Interviewer: The target is the YjcQ protein from Bacillales: MINEEIKKLSDILLQSLYDYHFANNGGSYTLPKAMVNADASSKHAIEYLIEQGYAIDSGQGSENLVLAITAQGMDYINNK

The starting binder is a nanobody, numbered sequentially rather than by an antibody scheme: QVQLVESGGALVQPGGSLRLSCAASGFIKGFDIVSWYRQAPGKEREWVAAILEGVDLRSYEDSVKGRFTISRDDARNTVYLQMNSLKPEDTAVYYCARLVNRGNSSYYYWGQGTQVTVSS

In silico complex, binder last:
């Protein structure tokens, strides 16, 4: 069960990935892992997005997350 | 091309305050992450705080939470780090870094650093 604060943050972050995708004709959005790991709410929100299939992380053990919105994530934004 | 210039580093006594500035020039988009890092002599550079451009999302390393505040002035393309309740262990060169996202690529740009010294 995800609390209301984490859900709001996940919507904000997913909207950012959505906006990035359309501004860049696709692409992956890179974030420092330190930024995410230092804030439990941000970490939980991103984990939620990945668990729901709204975003994928293609980072390869680097210091960064490399996030892309999925078709399912875009559908969620379009219908909310 | 993004250029970053930090300023505001100084010598202060424990408990004091400083505000660091990171002024950016060049081509700026609304999806960058601006971070402050610091490096004390003989130690690894450590992440301190970050702000995600385009949304009001800010994050802080545990040892600075409640004491440091990151903020931005979009009109001046400047990011600030307000540092309160400074401690000797905050002594370091502070670096501004901008992570620029474009398509499937990302690029880090770094300033030259500004010295903060907290000492009696």
């Amino acid at each position: 069960m995800i609390n209301e604060e984490i859900k709001k943050l996940s919507d904000i972050l997913l909207q950012s990935l959505y906006d990035y995708h359309f501004a860049n004709n696709g692409g992956s959005y890179t974030l420092p892992k330190a930024m995410v790991n230092a804030d439990a709410s941000s970490k939980h929100a991103i984990e939620y997005l990945i668990e729901q299939g709204y975003a994928i992380d293609s980072g390869q053990g680097s210091e960064n997350l490399v996030l892309a919105i999925t078709a399912q994530g875009m559908d969620y934004i379009n219908n909310k | 091309q993004v250029q970053l210039v930090e300023s505001g580093g100084a010598l202060v006594q424990p408990g004091g305050s400083l505000r660091l500035s990171c002024a950016a020039s060049g081509f700026i988009k609304g999806f960058d992450i601006v971070s402050w890092y610091r490096q004390a002599p003989g130690k690894e550079r450590e992440w301190v705080a970050a702000i995600l451009e385009g949304v009001d999302l800010r994050s802080y390393e545990d040892s600075v939470k409640g004491r440091f505040t990151i903020s931005r002035d979009d009109a001046r393309n400047t990011v600030y780090l307000q540092m309160n309740s400074l401690k000797p262990e905050d002594t370091a060169v502070y670096y501004c870094a901008r992570l620029v996202n474009r398509g499937n690529s990302s690029y880090y740009y770094w300033g030259q650093g500004t010295q903060v010294t907290v000492s009696s």

Where does it sit?

Designer: Its CDR3 loop lies along target residues G27 to P32 and reaches the helix carrying Y20. CDR1 meets that helix and target Y29, while CDR2 and the framework cover the area around target M35. Every structure and effect on binding here is a computational prediction, not a measurement.

Interviewer: Each step is compared with the baseline, the best design so far. Quick check on N101G+G103Y: gain, loss, or wash?

Designer: A large predicted loss. In CDR3, N101 rests against target Y20, Y29 and T30 and hydrogen-bonds to the T30 backbone. The backbone of binder G103 bonds to target Y20, N24 and S28. With both changed, the nanobody cannot be placed reliably. Losing the asparagine may remove an anchor, and tyrosine may strain a turn suited to glycine, but this step cannot separate the two. The start remains the baseline.

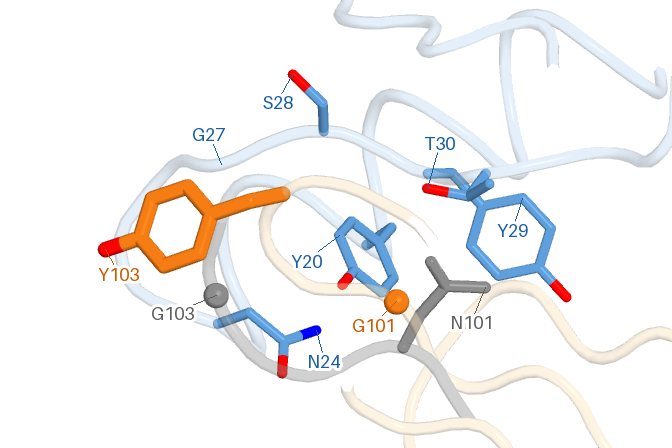
N101G+G103Y near target Y20, N24, S28 and T30, with old side chains gray, new ones orange and target residues blue. Throughout, dashed lines are the polar contacts of just the one model drawn; the description keeps to bonds found in a majority of the models.

Interviewer: How would you classify the effect of F31R+Y108N on affinity: enhancing, neutral, or detrimental?

Designer: Enhancing, by prediction. In CDR1, F31 lies against target D19, Y20, A23 and Y29. Arginine trades that packing for a salt bridge with D19 and keeps the backbone hydrogen bond to Y29. In CDR3, Y108 bonds to target N64, whereas N108 has no lasting partner. The charge pairing could explain the gain, though either change may be responsible. Both carry forward.

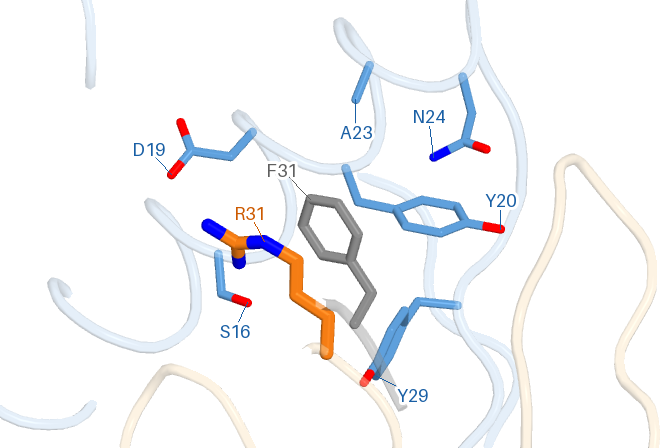
F31R beside target D19, Y20, A23 and Y29.

Interviewer: Is N101D+S106D predicted to improve on that baseline?

Designer: No, it is a long way backward. Binder N101 and S106 both touch target T30, and with aspartates there, no dependable binding arrangement emerges. Aspartate has nearly the shape of asparagine but lacks its hydrogen-bond-donating amide. Two nearby negative charges may also be costly to shield from water.

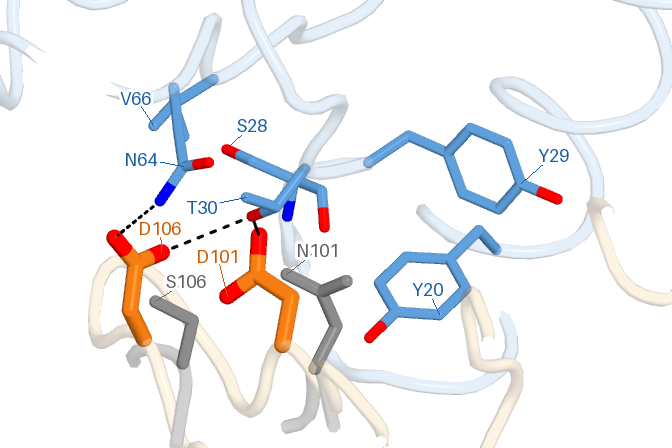
N101D+S106D near target Y20, Y29, T30 and N64.

Interviewer: In terms of binding, is L52F+N104Q an improvement or a regression?

Designer: A large predicted regression. In CDR2, phenylalanine touches target Y29 as leucine does. In CDR3, Q104 stays against target G27 but loses the hydrogen bonds that N104 makes to target S28. Added packing from binder R31 and I33 does not compensate. Glutamine may be too long for those bonds, or the ring too bulky at position 52.

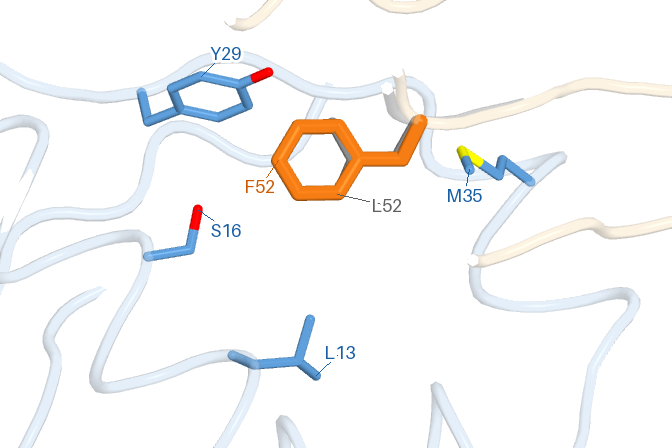
L52F among target L13, S16, Y29 and M35.

Interviewer: Does N101Q compromise binding relative to the baseline?

Designer: Yes, it is predicted to. Glutamine keeps the contacts with target Y20, Y29 and T30, including the hydrogen bond. Elsewhere, binder I33 loses target Y29 and binder L99 loses target L31. In this background, the extra methylene may nudge neighboring residues out of place.

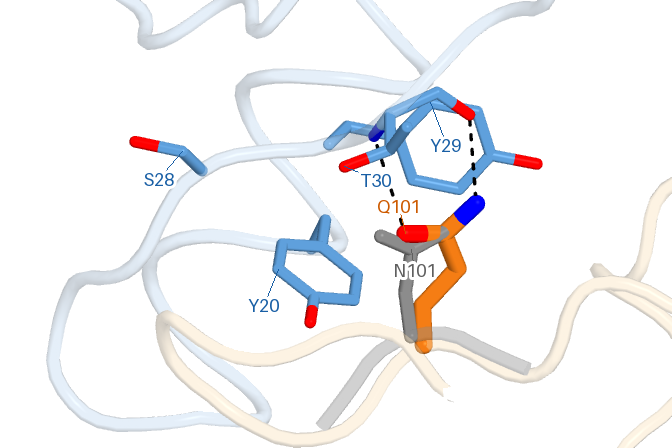
N101Q beside target Y20, S28, Y29 and T30.

Interviewer: Quick check on L57E+G103L: gain, loss, or wash?

Designer: A heavy loss, as modelled. In the baseline, L57 of CDR2 touches target M35, and binder G103 makes its backbone bonds. The variant has no trustworthy placement. Glutamate brings a charge to a nonpolar contact, and leucine cannot easily adopt all of glycine's backbone angles, so either could be at fault.

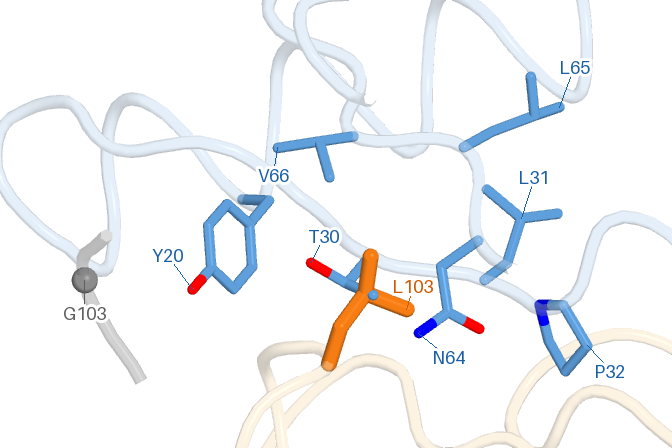
G103L, with the variant laid onto the earlier design's pose, shown with target Y20, T30, L31, P32 and N64.

Interviewer: Is R31F+R58K enhancing, neutral, or detrimental for affinity?

Designer: Detrimental, in the prediction. Phenylalanine returns to target D19, Y20, A23 and Y29, giving up the salt bridge and the backbone bond to Y29. Binder L57 gains contact with target L9 and L13. Neither arginine nor lysine at CDR2 position 58 steadily touches the target, though an indirect effect is possible. The baseline keeps R31 and R58.

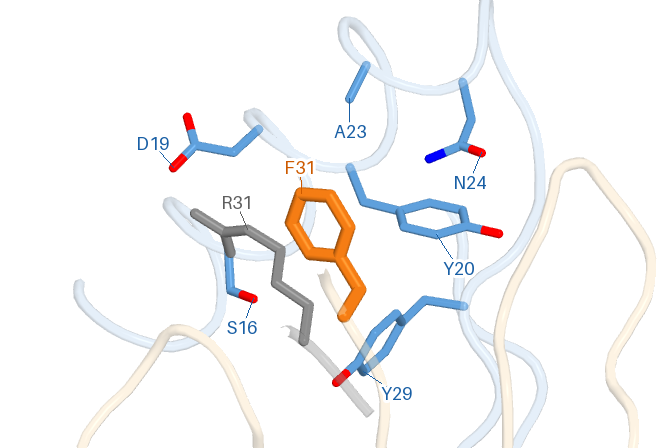
R31F beside target D19, Y20, A23 and Y29.

Interviewer: Is N101G alone expected to be an improvement on the baseline?

Designer: No, it is predicted to be far worse. Glycine removes the side chain that sits against target Y20, Y29 and T30, and the complex again becomes uncertain. This change is enough by itself to do the damage, which supports reading binder position 101 as an anchor.

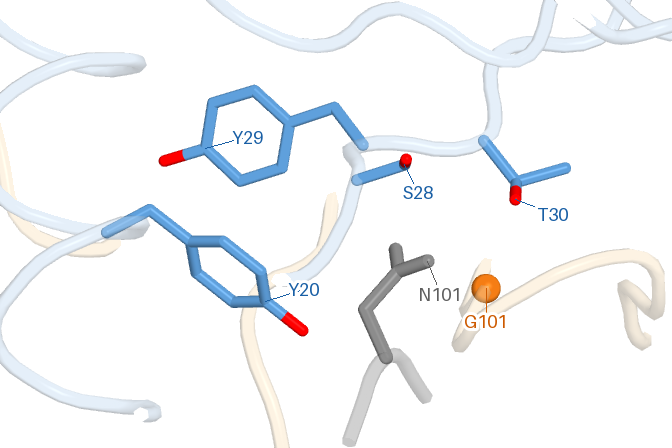
N101G beside target Y20, S28, Y29 and T30.

Interviewer: For binding, is R31K an improvement or a regression?

Designer: A computed regression. Lysine lies against target Y20 and Y29 without forming the salt bridge to D19, and binder G103 and N104 each lose a hydrogen bond to target S28. Positive charge alone seems insufficient. Arginine's longer reach and forked tip may suit this aspartate better.

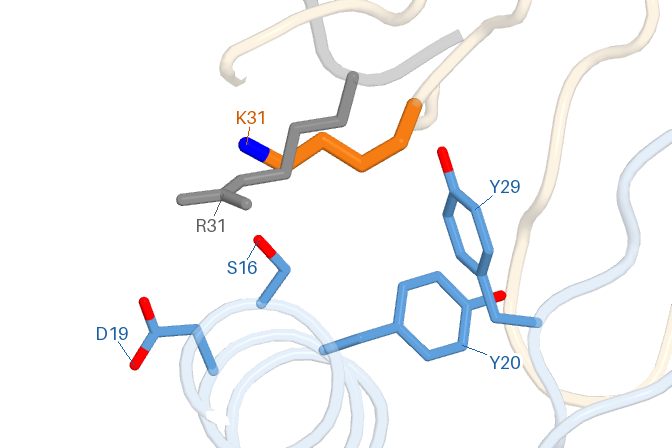
R31K near target S16, D19, Y20 and Y29.

Interviewer: Does N104T+S106A compromise binding?

Designer: Yes, predicted binding weakens. Binder T104 still touches target G27, and binder A106 still touches target T30, but the hydrogen bonds from position 104 to target S28 disappear. Both glutamine and threonine miss them, which suggests that asparagine has the fitting geometry, although neither change comes alone.

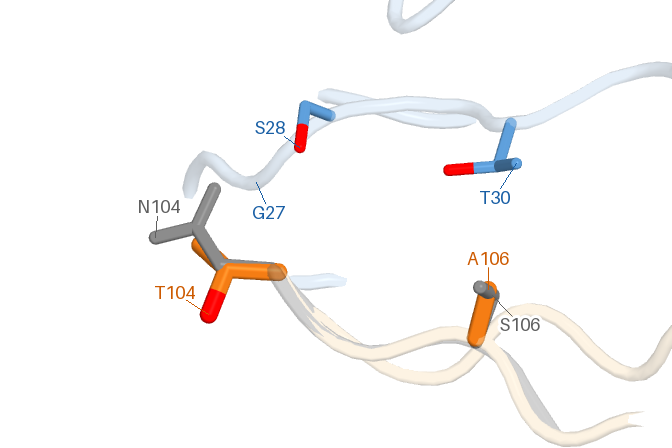
N104T+S106A along target G27, S28 and T30.

Interviewer: Quick check on R31F+N101Q: gain, loss, or wash?

Designer: A predicted gain, and the pair enters the baseline. Binder F31 exchanges the salt bridge for packing against target D19, Y20 and A23, while Q101 keeps the asparagine's contacts. The wider interface shifts too. Binder W47, L52 and V55 pick up target D39, M35 and S16 respectively, while binder A50 leaves M35 and binder S59 and K65 lose hydrogen bonds.

N101Q loses alone and R31F loses alongside R58K, so the two positions appear to depend on each other. Both touch target Y20, and perhaps together they allow a slightly different seating.

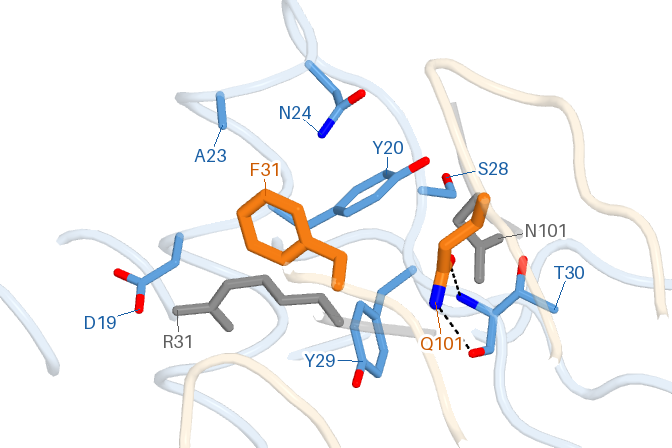
R31F+N101Q around target D19, Y20, A23, Y29 and T30.

Interviewer: How does V55I+S106A classify: enhancing, neutral, or detrimental?

Designer: Detrimental to predicted affinity. In CDR2, isoleucine meets target I12, Q15 and S16 just as valine does. Binder S106 only grazes target T30 and N64, while alanine settles against T30. Binder G103 loses its backbone bond to target N24, so a small CDR3 shift may be the cost.

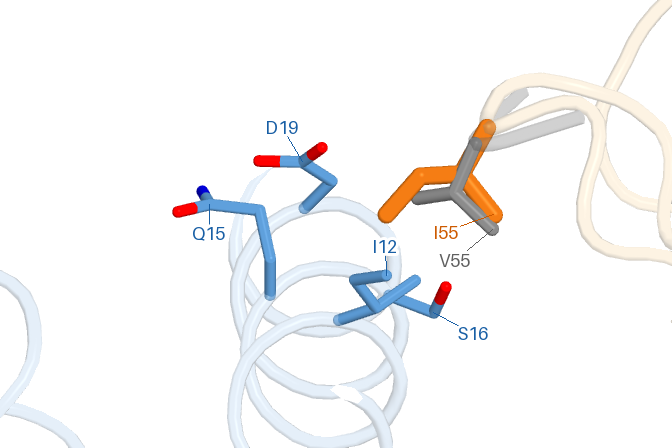
V55I near target I12, Q15, S16 and D19.

Interviewer: Is F31V+S35L predicted to improve on the baseline?

Designer: No, it falls far behind. Binder V31 touches target Y20 and Y29 but misses D19 and A23. Binder position 35, also in CDR1, only brushes target P32 with either side chain. Binder W47, V55 and L57 also lose contacts. Valine may be too short to cover the helix, or leucine may crowd the nanobody's own structure.

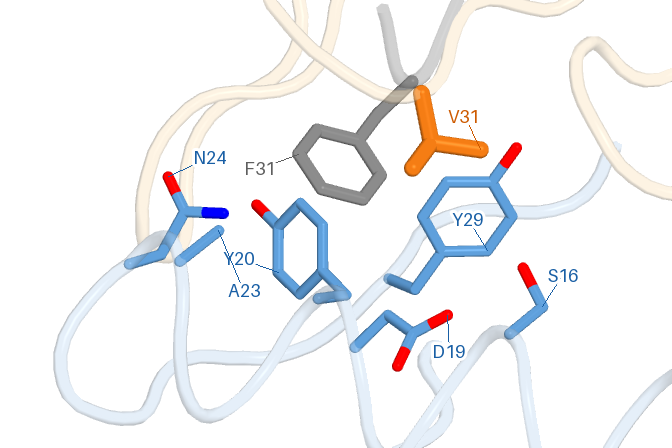
F31V beside target D19, Y20, A23 and Y29.

Interviewer: In binding terms, is V55I+N108E an improvement or a regression?

Designer: A modelled regression. Binder I55 keeps target I12 and S16 but loses Q15, and binder L99 loses target L31. Position 108 has no stable contact before or after. Isoleucine now appears in two losing pairs, which hints that valine fits better without proving it.

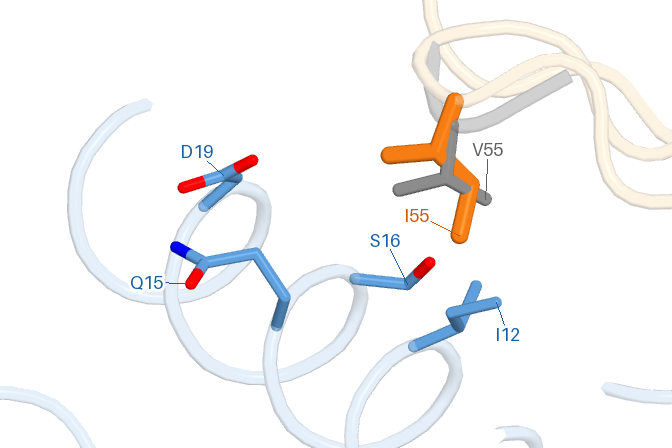
V55I with target I12, Q15, S16 and D19.

Interviewer: Does L57F compromise binding relative to the baseline?

Designer: No, it is a predicted improvement, and it carries forward. Leucine at this CDR2 position touches target L9, I12 and L13. Phenylalanine keeps those and also reaches target M35, which binder L52 gives up. Framework K65 gains a hydrogen bond to target S41. The broader ring probably fills this hydrophobic patch more completely, and as the only change it earns the credit.

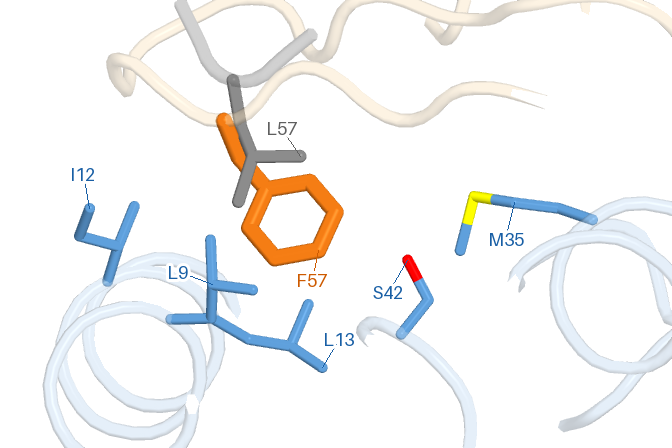
L57F among target L9, I12, L13 and M35.

Interviewer: Quick check on Q101N+N108E: gain, loss, or wash?

Designer: A predicted loss, so the baseline stands. Asparagine makes the same contacts as glutamine, and E108 finds no regular partner. Binder G103 and N104 regain bonds to target S28, while binder V55 loses target Q15 and framework D62 loses its bond to the target A40 backbone. These mixed shifts do not clearly explain the result.

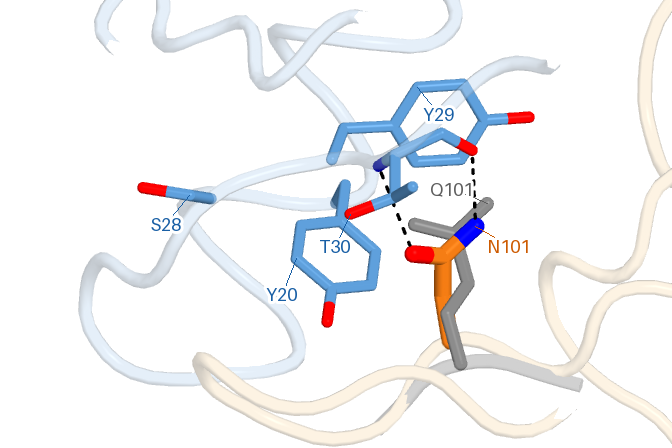
Q101N beside target Y20, S28, Y29 and T30.

Interviewer: Which design comes out best overall?

Designer: The one carrying L57F+N101Q+Y108N, which has a confidently modelled interface and is predicted to be far better than the start: QVQLVESGGALVQPGGSLRLSCAASGFIKGFDIVSWYRQAPGKEREWVAAILEGVDFRSYEDSVKGRFTISRDDARNTVYLQMNSLKPEDTAVYYCARLVQRGNSSYNYWGQGTQVTVSS

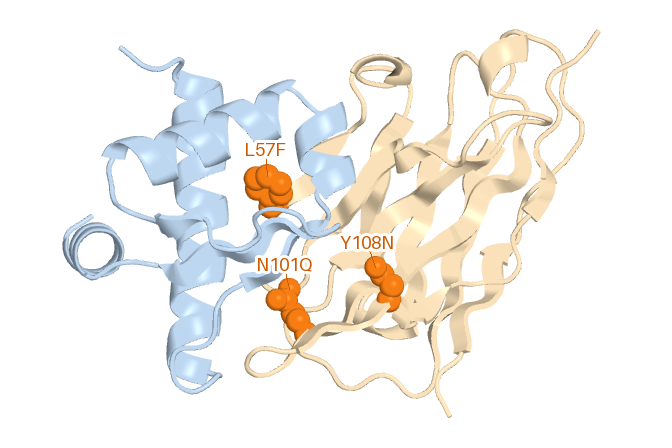
The whole final complex, with the target pale blue, the binder pale orange and the side chains of L57F+N101Q+Y108N as orange spheres.

Interviewer: What does this target want from a binder?

Designer: The predictions favor a neutral amide at binder position 101, resting against target Y20 and Y29 and bonding to the T30 backbone. It is best chosen together with position 31: asparagine does better alongside R31, while the best design pairs glutamine with F31. At binder position 57, they favor an aromatic ring spanning target L9, I12, L13 and M35. Around these, binder I33 and L99 cover target P32, and framework W47 and K65 engage target D39.

On the weaker evidence of paired changes, they also favor keeping binder G103 for its backbone bonds, N104 for target S28, and the aliphatic L52 and V55. The clearest things to avoid are glycine at 101 and lysine in place of arginine at 31. Bulk at 103, valine at 31, and acidic side chains at 57, 101, 106 or 108 appear only in losing pairs. Because a change that loses in one background can win in another, positions sharing a target residue are best judged together.